Engineer: The target is EutQ, an ethanolamine utilization protein from Pseudomonadota, and the sequence may be just one domain of it. The binder is a nanobody of 118 residues. Both are numbered sequentially along the chain, not by an antibody scheme.
Target sequence: MSARVIKAADVEMTHRGGPPGIARVGRAISPDLSPSMAAGFAEFDGCEVEWTVLYDEIVYVIEGEFRLGTKDGELTAQAGDVMWIPEGTSLVYRGTKARIFYTVHPGNWKDRLAE
Starting nanobody, the first template: QVQLVEYGGGSVQAGGYLRLSCVASGSSDTPVLMGWYRQAPGKERELVASILIPGDTSYADSVKGRFTISRDNAKNTVYLQMNSLKPEDTAVYYCAAKYPSNVRKPYWGQGTQVTVSS
What does the site look like?

Analyst: It combines strand residues (Arg16, Val49 to Val53, Gly88, Ser90), a short helical stretch (Trp109 to Asp111) and loops (Leu54, Glu87, Arg112 to Glu115). Trp51, Leu54, Trp109 and Leu113 offer greasy surface, with charged Arg16, Glu87, Lys110 and Asp111 around them. In the template, CDR1 lies against Leu54 and Leu113, CDR2 covers Trp51, Trp109 and Lys110, and CDR3 runs from Leu113 to Glu87. Every structure and every verdict here comes from computation, not from an experiment, so whether any design really binds is unknown.

Engineer: Start in CDR3 with Pro100Arg. The binder's Pro100 rests against the target's Thr52. Is the bound state stabilised, destabilised or unaltered?

Analyst: Destabilised, by prediction, and plainly so; the template stays. Arg100 has no placement the model trusts. One inference is that arginine gives up proline's rigid ring, which may help hold the loop in shape.

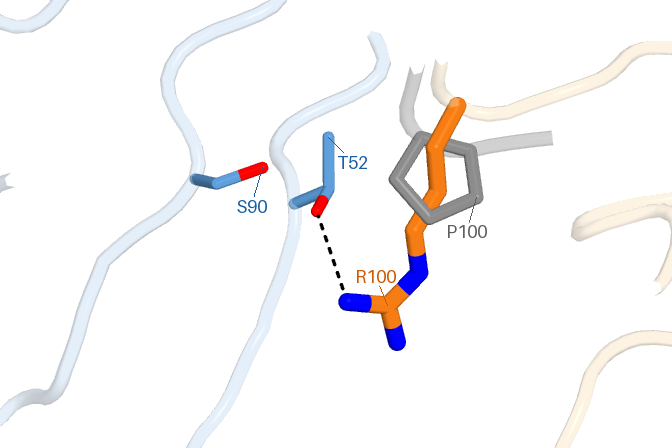
Close-up of Pro100Arg beside the target's Thr52 and Ser90, with the old side chain gray, the new one orange and the target's residues blue. These views use one predicted model apiece and draw its polar contacts as dashes; the text counts only contacts that most of the models share.

Engineer: Same position, same template: Pro100Asp, again replacing the proline that touches Thr52. Beneficial, detrimental or neutral?

Analyst: Detrimental, with a large predicted drop, so the template is unchanged. Asp100 cannot be placed reliably either. Aspartate is smaller than arginine and oppositely charged, but it too lacks the rigid ring, so the same inference holds.

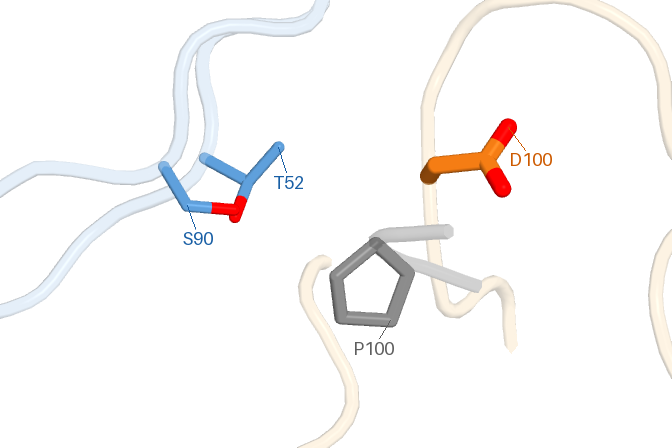
Close-up of Pro100Asp, with the target's Thr52 and Ser90.

Engineer: Now CDR1, with Leu33Pro. Leu33 sits against the target's Leu54 and Leu113. Gain, loss or no real change?

Analyst: Loss, and a large one in the predictions. The template stands. No dependable position emerges for Pro33. Proline is rigid and lacks a backbone N-H, so it probably disturbs the loop that presents this residue.

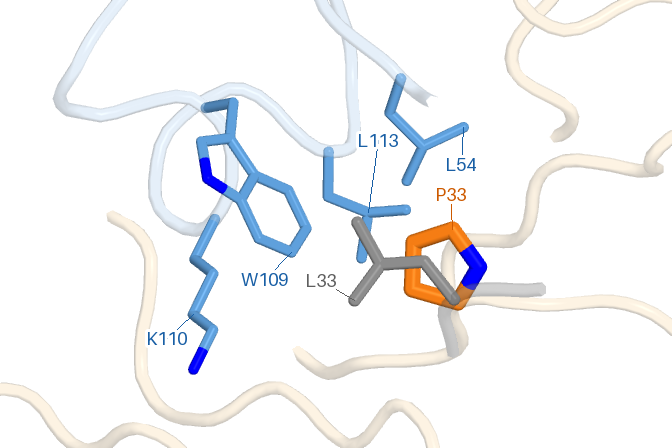
Close-up of Leu33Pro, with the target's Leu54, Trp109, Lys110 and Leu113.

Engineer: Next is Arg104Asp in CDR3. Arg104 lies along the target's Glu87 and forms a salt bridge with it. What happens to the bound state?

Analyst: It is predicted to be destabilised, clearly though not drastically, and the template is kept. The model is unsure where Asp104 goes. The likely reason is charge: an acid facing Glu87 would repel it where arginine attracted it.

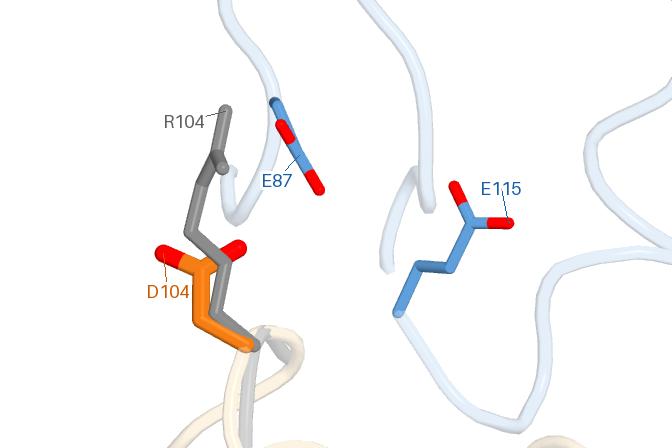
Close-up of Arg104Asp, with the target's Glu87 and Glu115.

Engineer: A paired design: Gly35Asn/Ala97Lys, from CDR1 and CDR3. Both old residues only graze the target's Leu113. Which label fits?

Analyst: Detrimental, by a wide predicted margin, so neither edit is carried forward. Neither new side chain has a trustworthy pose. Both are much bulkier than what they replace, so crowding is plausible, but the pair can't be split into separate effects.

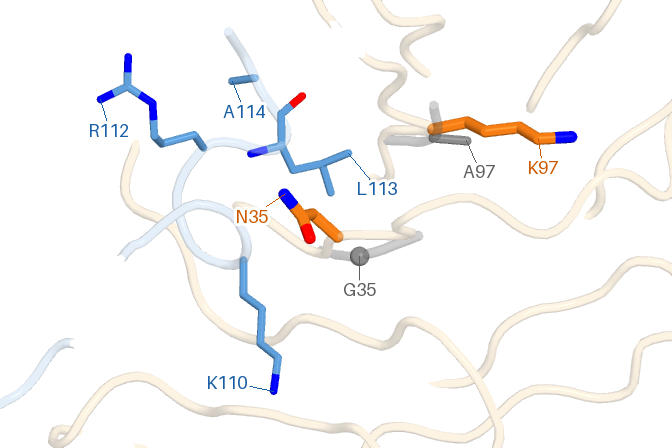
Close-up of Gly35Asn/Ala97Lys, laid onto the template's pose, with the target's Lys110, Arg112, Leu113 and Ala114.

Engineer: Back to position 33 with Leu33Ile. The leucine still touches the target's Leu54 and Leu113. Gain, loss or no real change?

Analyst: A predicted gain, of plain size, so Leu33Ile joins the template. Ile33 keeps both contacts. Nearby, Val32 reaches Thr52 and Lys98 adds a hydrogen bond to the backbone of Leu113, while Asp56 loses its salt bridge with Arg27. Isoleucine is as greasy as leucine but branches nearer the backbone, which may suit this spot better.

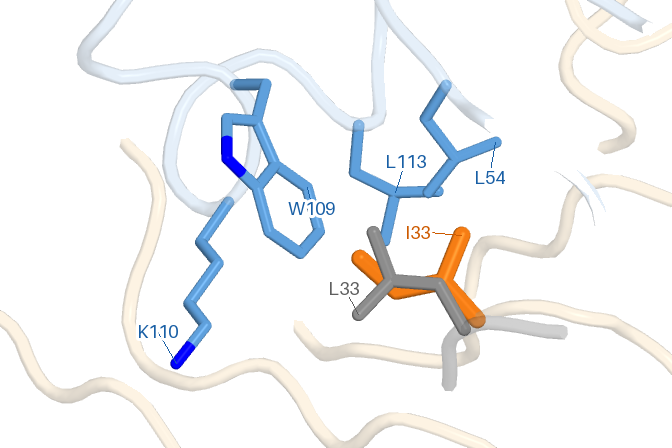
Close-up of Leu33Ile, with the target's Leu54, Trp109, Lys110 and Leu113.

Engineer: On that template, consider Val32Phe/Asp56Thr. Val32 lies against the target's Trp51, Thr52 and Leu54; Asp56, in CDR2, has a salt bridge with Lys110. Is the bound state stabilised or destabilised?

Analyst: Strongly destabilised, according to the predictions, and the template stays put. Neither replacement settles into a confident position. Threonine can't form a salt bridge and phenylalanine is much larger than valine; either could be at fault, and nothing separates them.

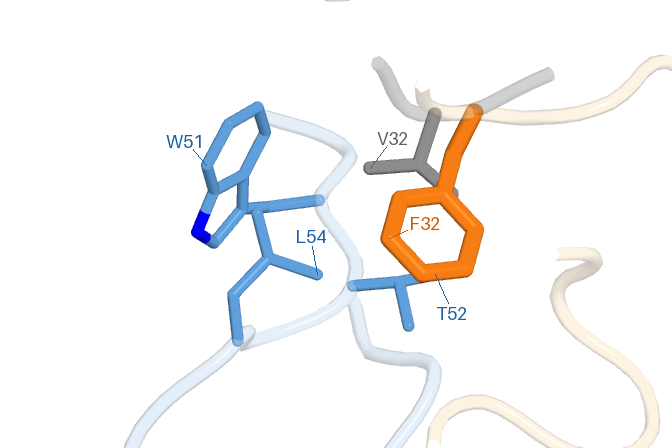
Close-up of Val32Phe, with the target's Trp51, Thr52 and Leu54.

Engineer: Another pair: Gly35Ser/Ile53Val. Gly35 just brushes the target's Leu113, and Ile53 in CDR2 just brushes Trp51. Your label?

Analyst: Detrimental, a plain predicted loss; the template is retained. Ser35 and Val53 make the same slight contacts as before. The differences lie elsewhere: Ser58 no longer rests on Lys110, and Lys98 loses a hydrogen bond to the backbone of Arg112. How the edits cause that is unclear, as is each one's share.

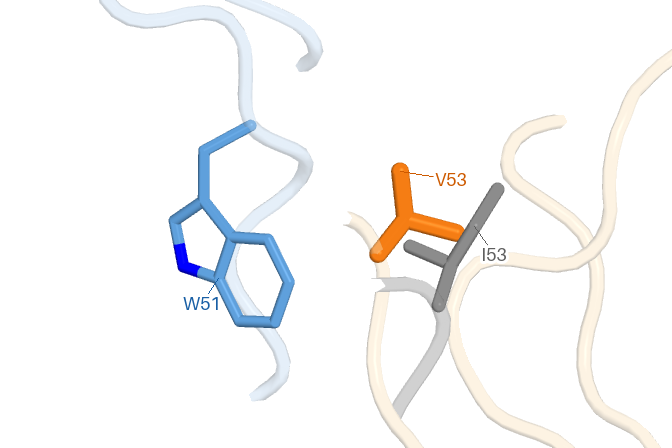
Close-up of Ile53Val, with the target's Trp51.

Engineer: Thr30Ile, in CDR1. Thr30 has no steady contact with the target. Gain, loss or no real change?

Analyst: No real change is predicted, and the template remains as it was. Ile30 finds no steady contact either, although Ser58 loses its touch on Lys110. Position 30 probably lies too far from the target to matter much.

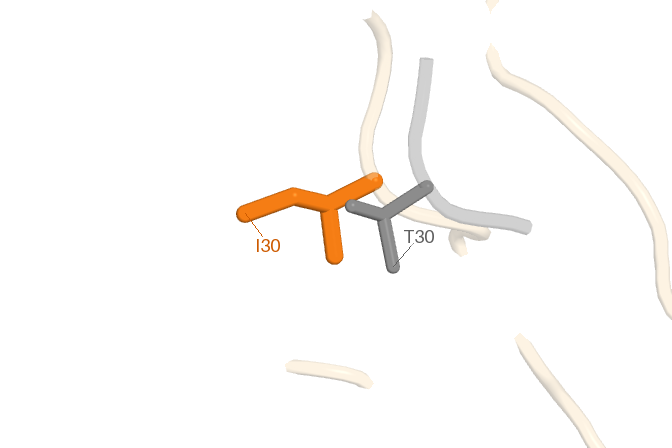
Close-up of Thr30Ile, where no target residue is close enough to be drawn.

Engineer: In CDR3, Lys98Tyr. Lys98 hydrogen-bonds to the backbone of the target's Arg112, Leu113 and Glu115, and lies against Leu113. What becomes of the bound state?

Analyst: It is predicted to be heavily destabilised, so the lysine stays in the template. Tyr98 has no reliable pose. Tyrosine is a stiff ring with no positive charge, and probably can't replace a long, flexible lysine that serves several backbone sites.

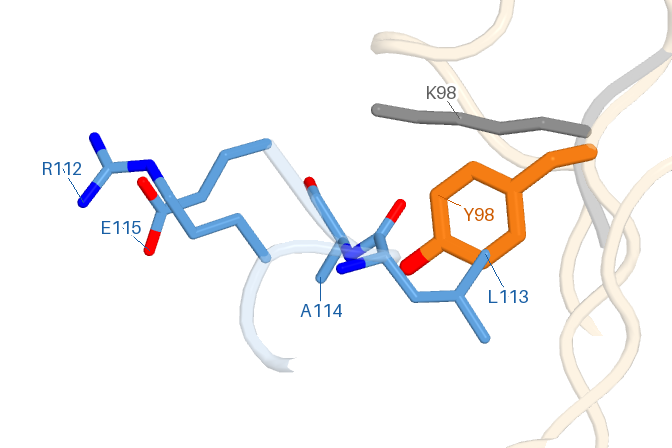
Close-up of Lys98Tyr, laid onto the template's pose, with the target's Arg112, Leu113, Ala114 and Glu115.

Engineer: Over in CDR2, Pro54Phe. Pro54 rests on the target's Trp51. Beneficial, detrimental or neutral?

Analyst: Beneficial, a plain predicted improvement, and Phe54 enters the template. It still lies against Trp51. Asp56 gains a salt bridge with Arg16, while Val32 loses Thr52. A larger, aromatic side chain plausibly suits a tryptophan surface better than proline does.

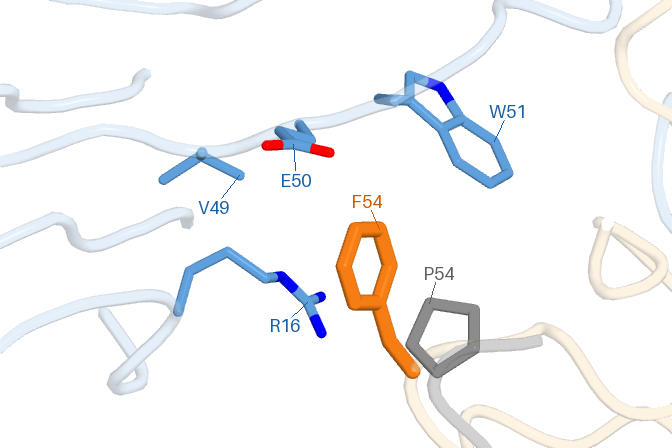
Close-up of Pro54Phe, with the target's Arg16, Val49, Glu50 and Trp51.

Engineer: Next to it, Leu52Ile/Ile53Gln. Leu52 touches the target's Trp51, Trp109 and Lys110; Ile53 touches Trp51. Say we engineer both in: gain or loss?

Analyst: Gain, and a large one by prediction. Both edits join the template. Ile52 keeps all three contacts. Gln53 stays on Trp51 and adds a hydrogen bond to the backbone of the target's Glu50. Phe54 now also reaches Arg16 and Val49, though Asp56 loses Lys110. Gln53's added polar contact is a likely contributor, but the two edits weren't tested apart.

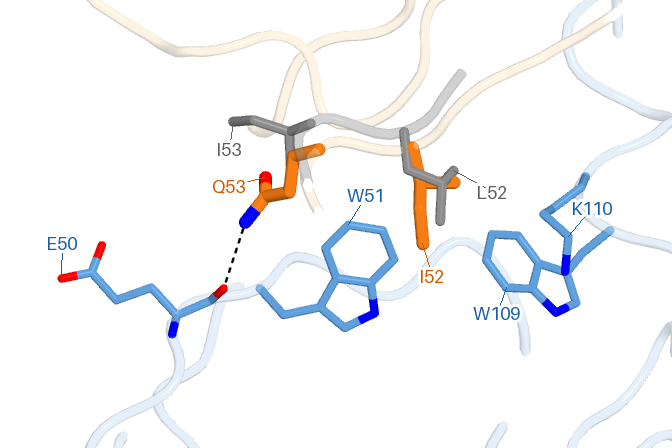
Close-up of Leu52Ile/Ile53Gln, with the target's Glu50, Trp51, Trp109 and Lys110.

Engineer: Ser58Thr/Ala96Gly, then. Ser58, in CDR2, rests on the target's Lys110 and hydrogen-bonds to Asp111; Ala96, in CDR3, sits against Leu113. How does the bound state respond?

Analyst: It is destabilised, plainly, in the predictions, and the template doesn't change. Thr58 and Gly96 keep only marginal contact. Ile33 loses Leu113, and Lys98 loses its hydrogen bond to that residue's backbone; Tyr37 gains one to the backbone of Asp111. Glycine has no side chain to fill alanine's place, which may contribute, but the edits can't be told apart.

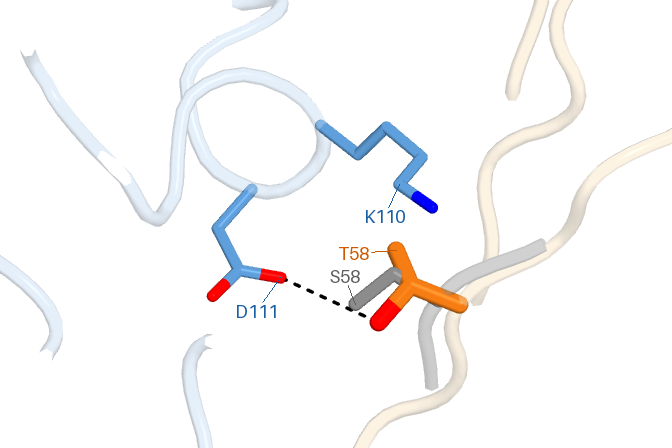
Close-up of Ser58Thr, with the target's Lys110 and Asp111.

Engineer: Pro106Ile, late in CDR3. Pro106 lies against the target's Ala114. Which label?

Analyst: Detrimental, a plain predicted loss, so Pro106 stays in the template. Ile106 actually touches more, both Leu113 and Ala114. But Ile33 loses Lys110, Tyr37 its hydrogen bond to the backbone of Leu113, and Lys98 its one to the backbone of Glu115. The bulkier side chain may shift its neighbours.

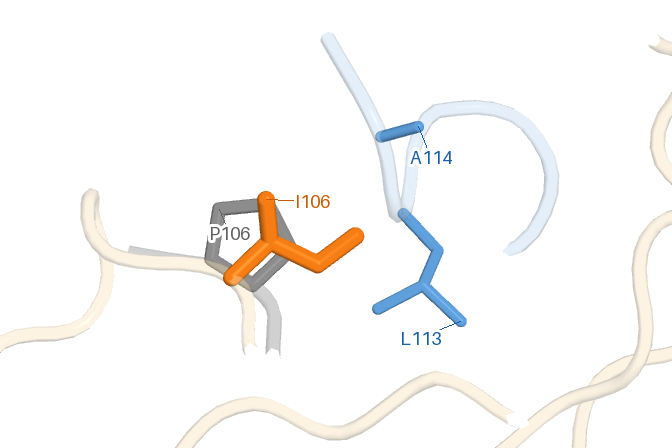
Close-up of Pro106Ile, with the target's Leu113 and Ala114.

Engineer: Ser50Glu, in CDR2. The binder's Ser50 hydrogen-bonds to the backbone of the target's Lys110. Gain, loss or no real change?

Analyst: Loss, a large one as modelled; the template keeps its serine. The new glutamate lies against Lys110 without that hydrogen bond. Val32 gains Thr52 and Pro106 gains Glu115, but Ile33 loses Lys110, Tyr37 loses the backbone of Leu113, and Leu47 loses Asp111. Glutamate is probably too large here, even beside a lysine of opposite charge.

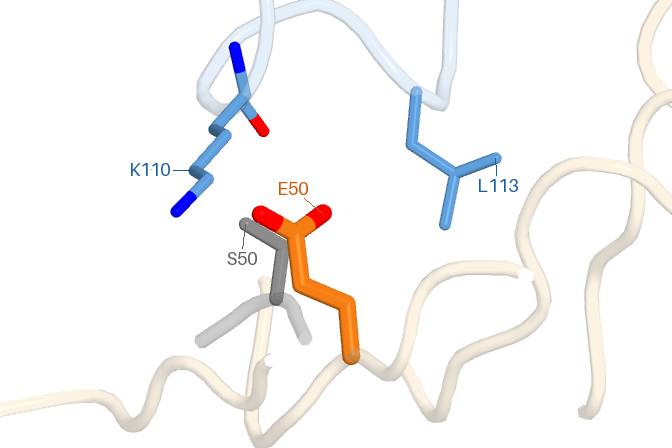
Close-up of Ser50Glu, with the target's Lys110 and Leu113.

Engineer: And Pro100Ile, on the current template, where Pro100 still touches the target's Thr52. Stabilised, destabilised or unaltered?

Analyst: Destabilised, and by a large predicted margin, so the template keeps Pro100. Ile100 makes hydrogen bonds through its own backbone to Thr52 and Ser90. Asp56 gains Arg27 and Val103 gains Thr52, but Val103 loses Glu87 and Gly88. Isoleucine is uncharged, so charge alone can't explain the failures at this position; the missing proline ring still fits all three.

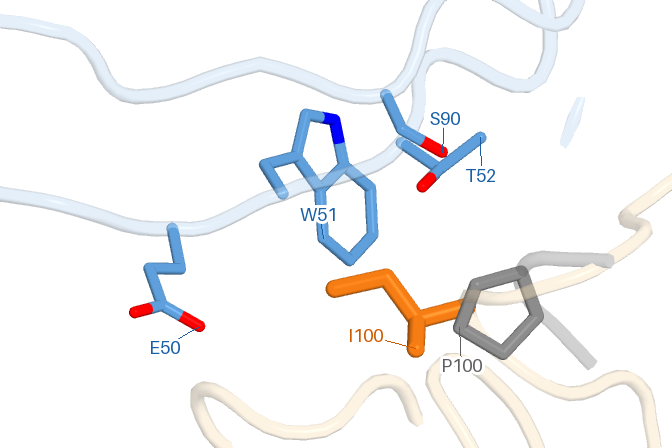
Close-up of Pro100Ile, with the target's Glu50, Trp51, Thr52 and Ser90.

Engineer: Which design stands at the end?

Analyst: The template carrying Leu33Ile, Pro54Phe, Leu52Ile and Ile53Gln. It is predicted to be far better than the start, with a confidently modelled interface.
Final nanobody: QVQLVEYGGGSVQAGGYLRLSCVASGSSDTPVIMGWYRQAPGKERELVASIIQFGDTSYADSVKGRFTISRDNAKNTVYLQMNSLKPEDTAVYYCAAKYPSNVRKPYWGQGTQVTVSS

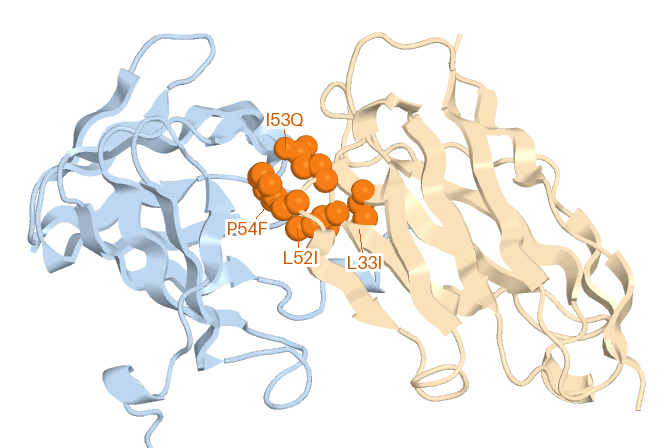
The whole final complex, with the target in pale blue, the binder in pale orange and the side chains that differ from the start as orange spheres.

Engineer: So what does this target want from a binder?

Analyst: The predictions favor a greasy, branched residue at 33, facing Leu54 and Leu113: isoleucine over leucine, and not proline. Across Trp51, they favor aromatic Phe54 over proline, together with Ile52 and Gln53, whose separate shares are unknown. Position 50 favors small, polar serine over glutamate.

In CDR3, they favor Lys98 for the backbone around Leu113, and a positive charge at 104 facing Glu87, where an acid fares worse. Keep the prolines at 100 and 106: three replacements fail at the first and one at the second.

Other lessons are looser. Changes at Gly35, Val32, Asp56, Ala97, Ser58 and Ala96 fare badly only in pairs, so leaving them alone is caution, not proof. Position 30 seems to tolerate isoleucine. Tyr37, Leu47 and Trp108 touch the target too, but no edit tests them.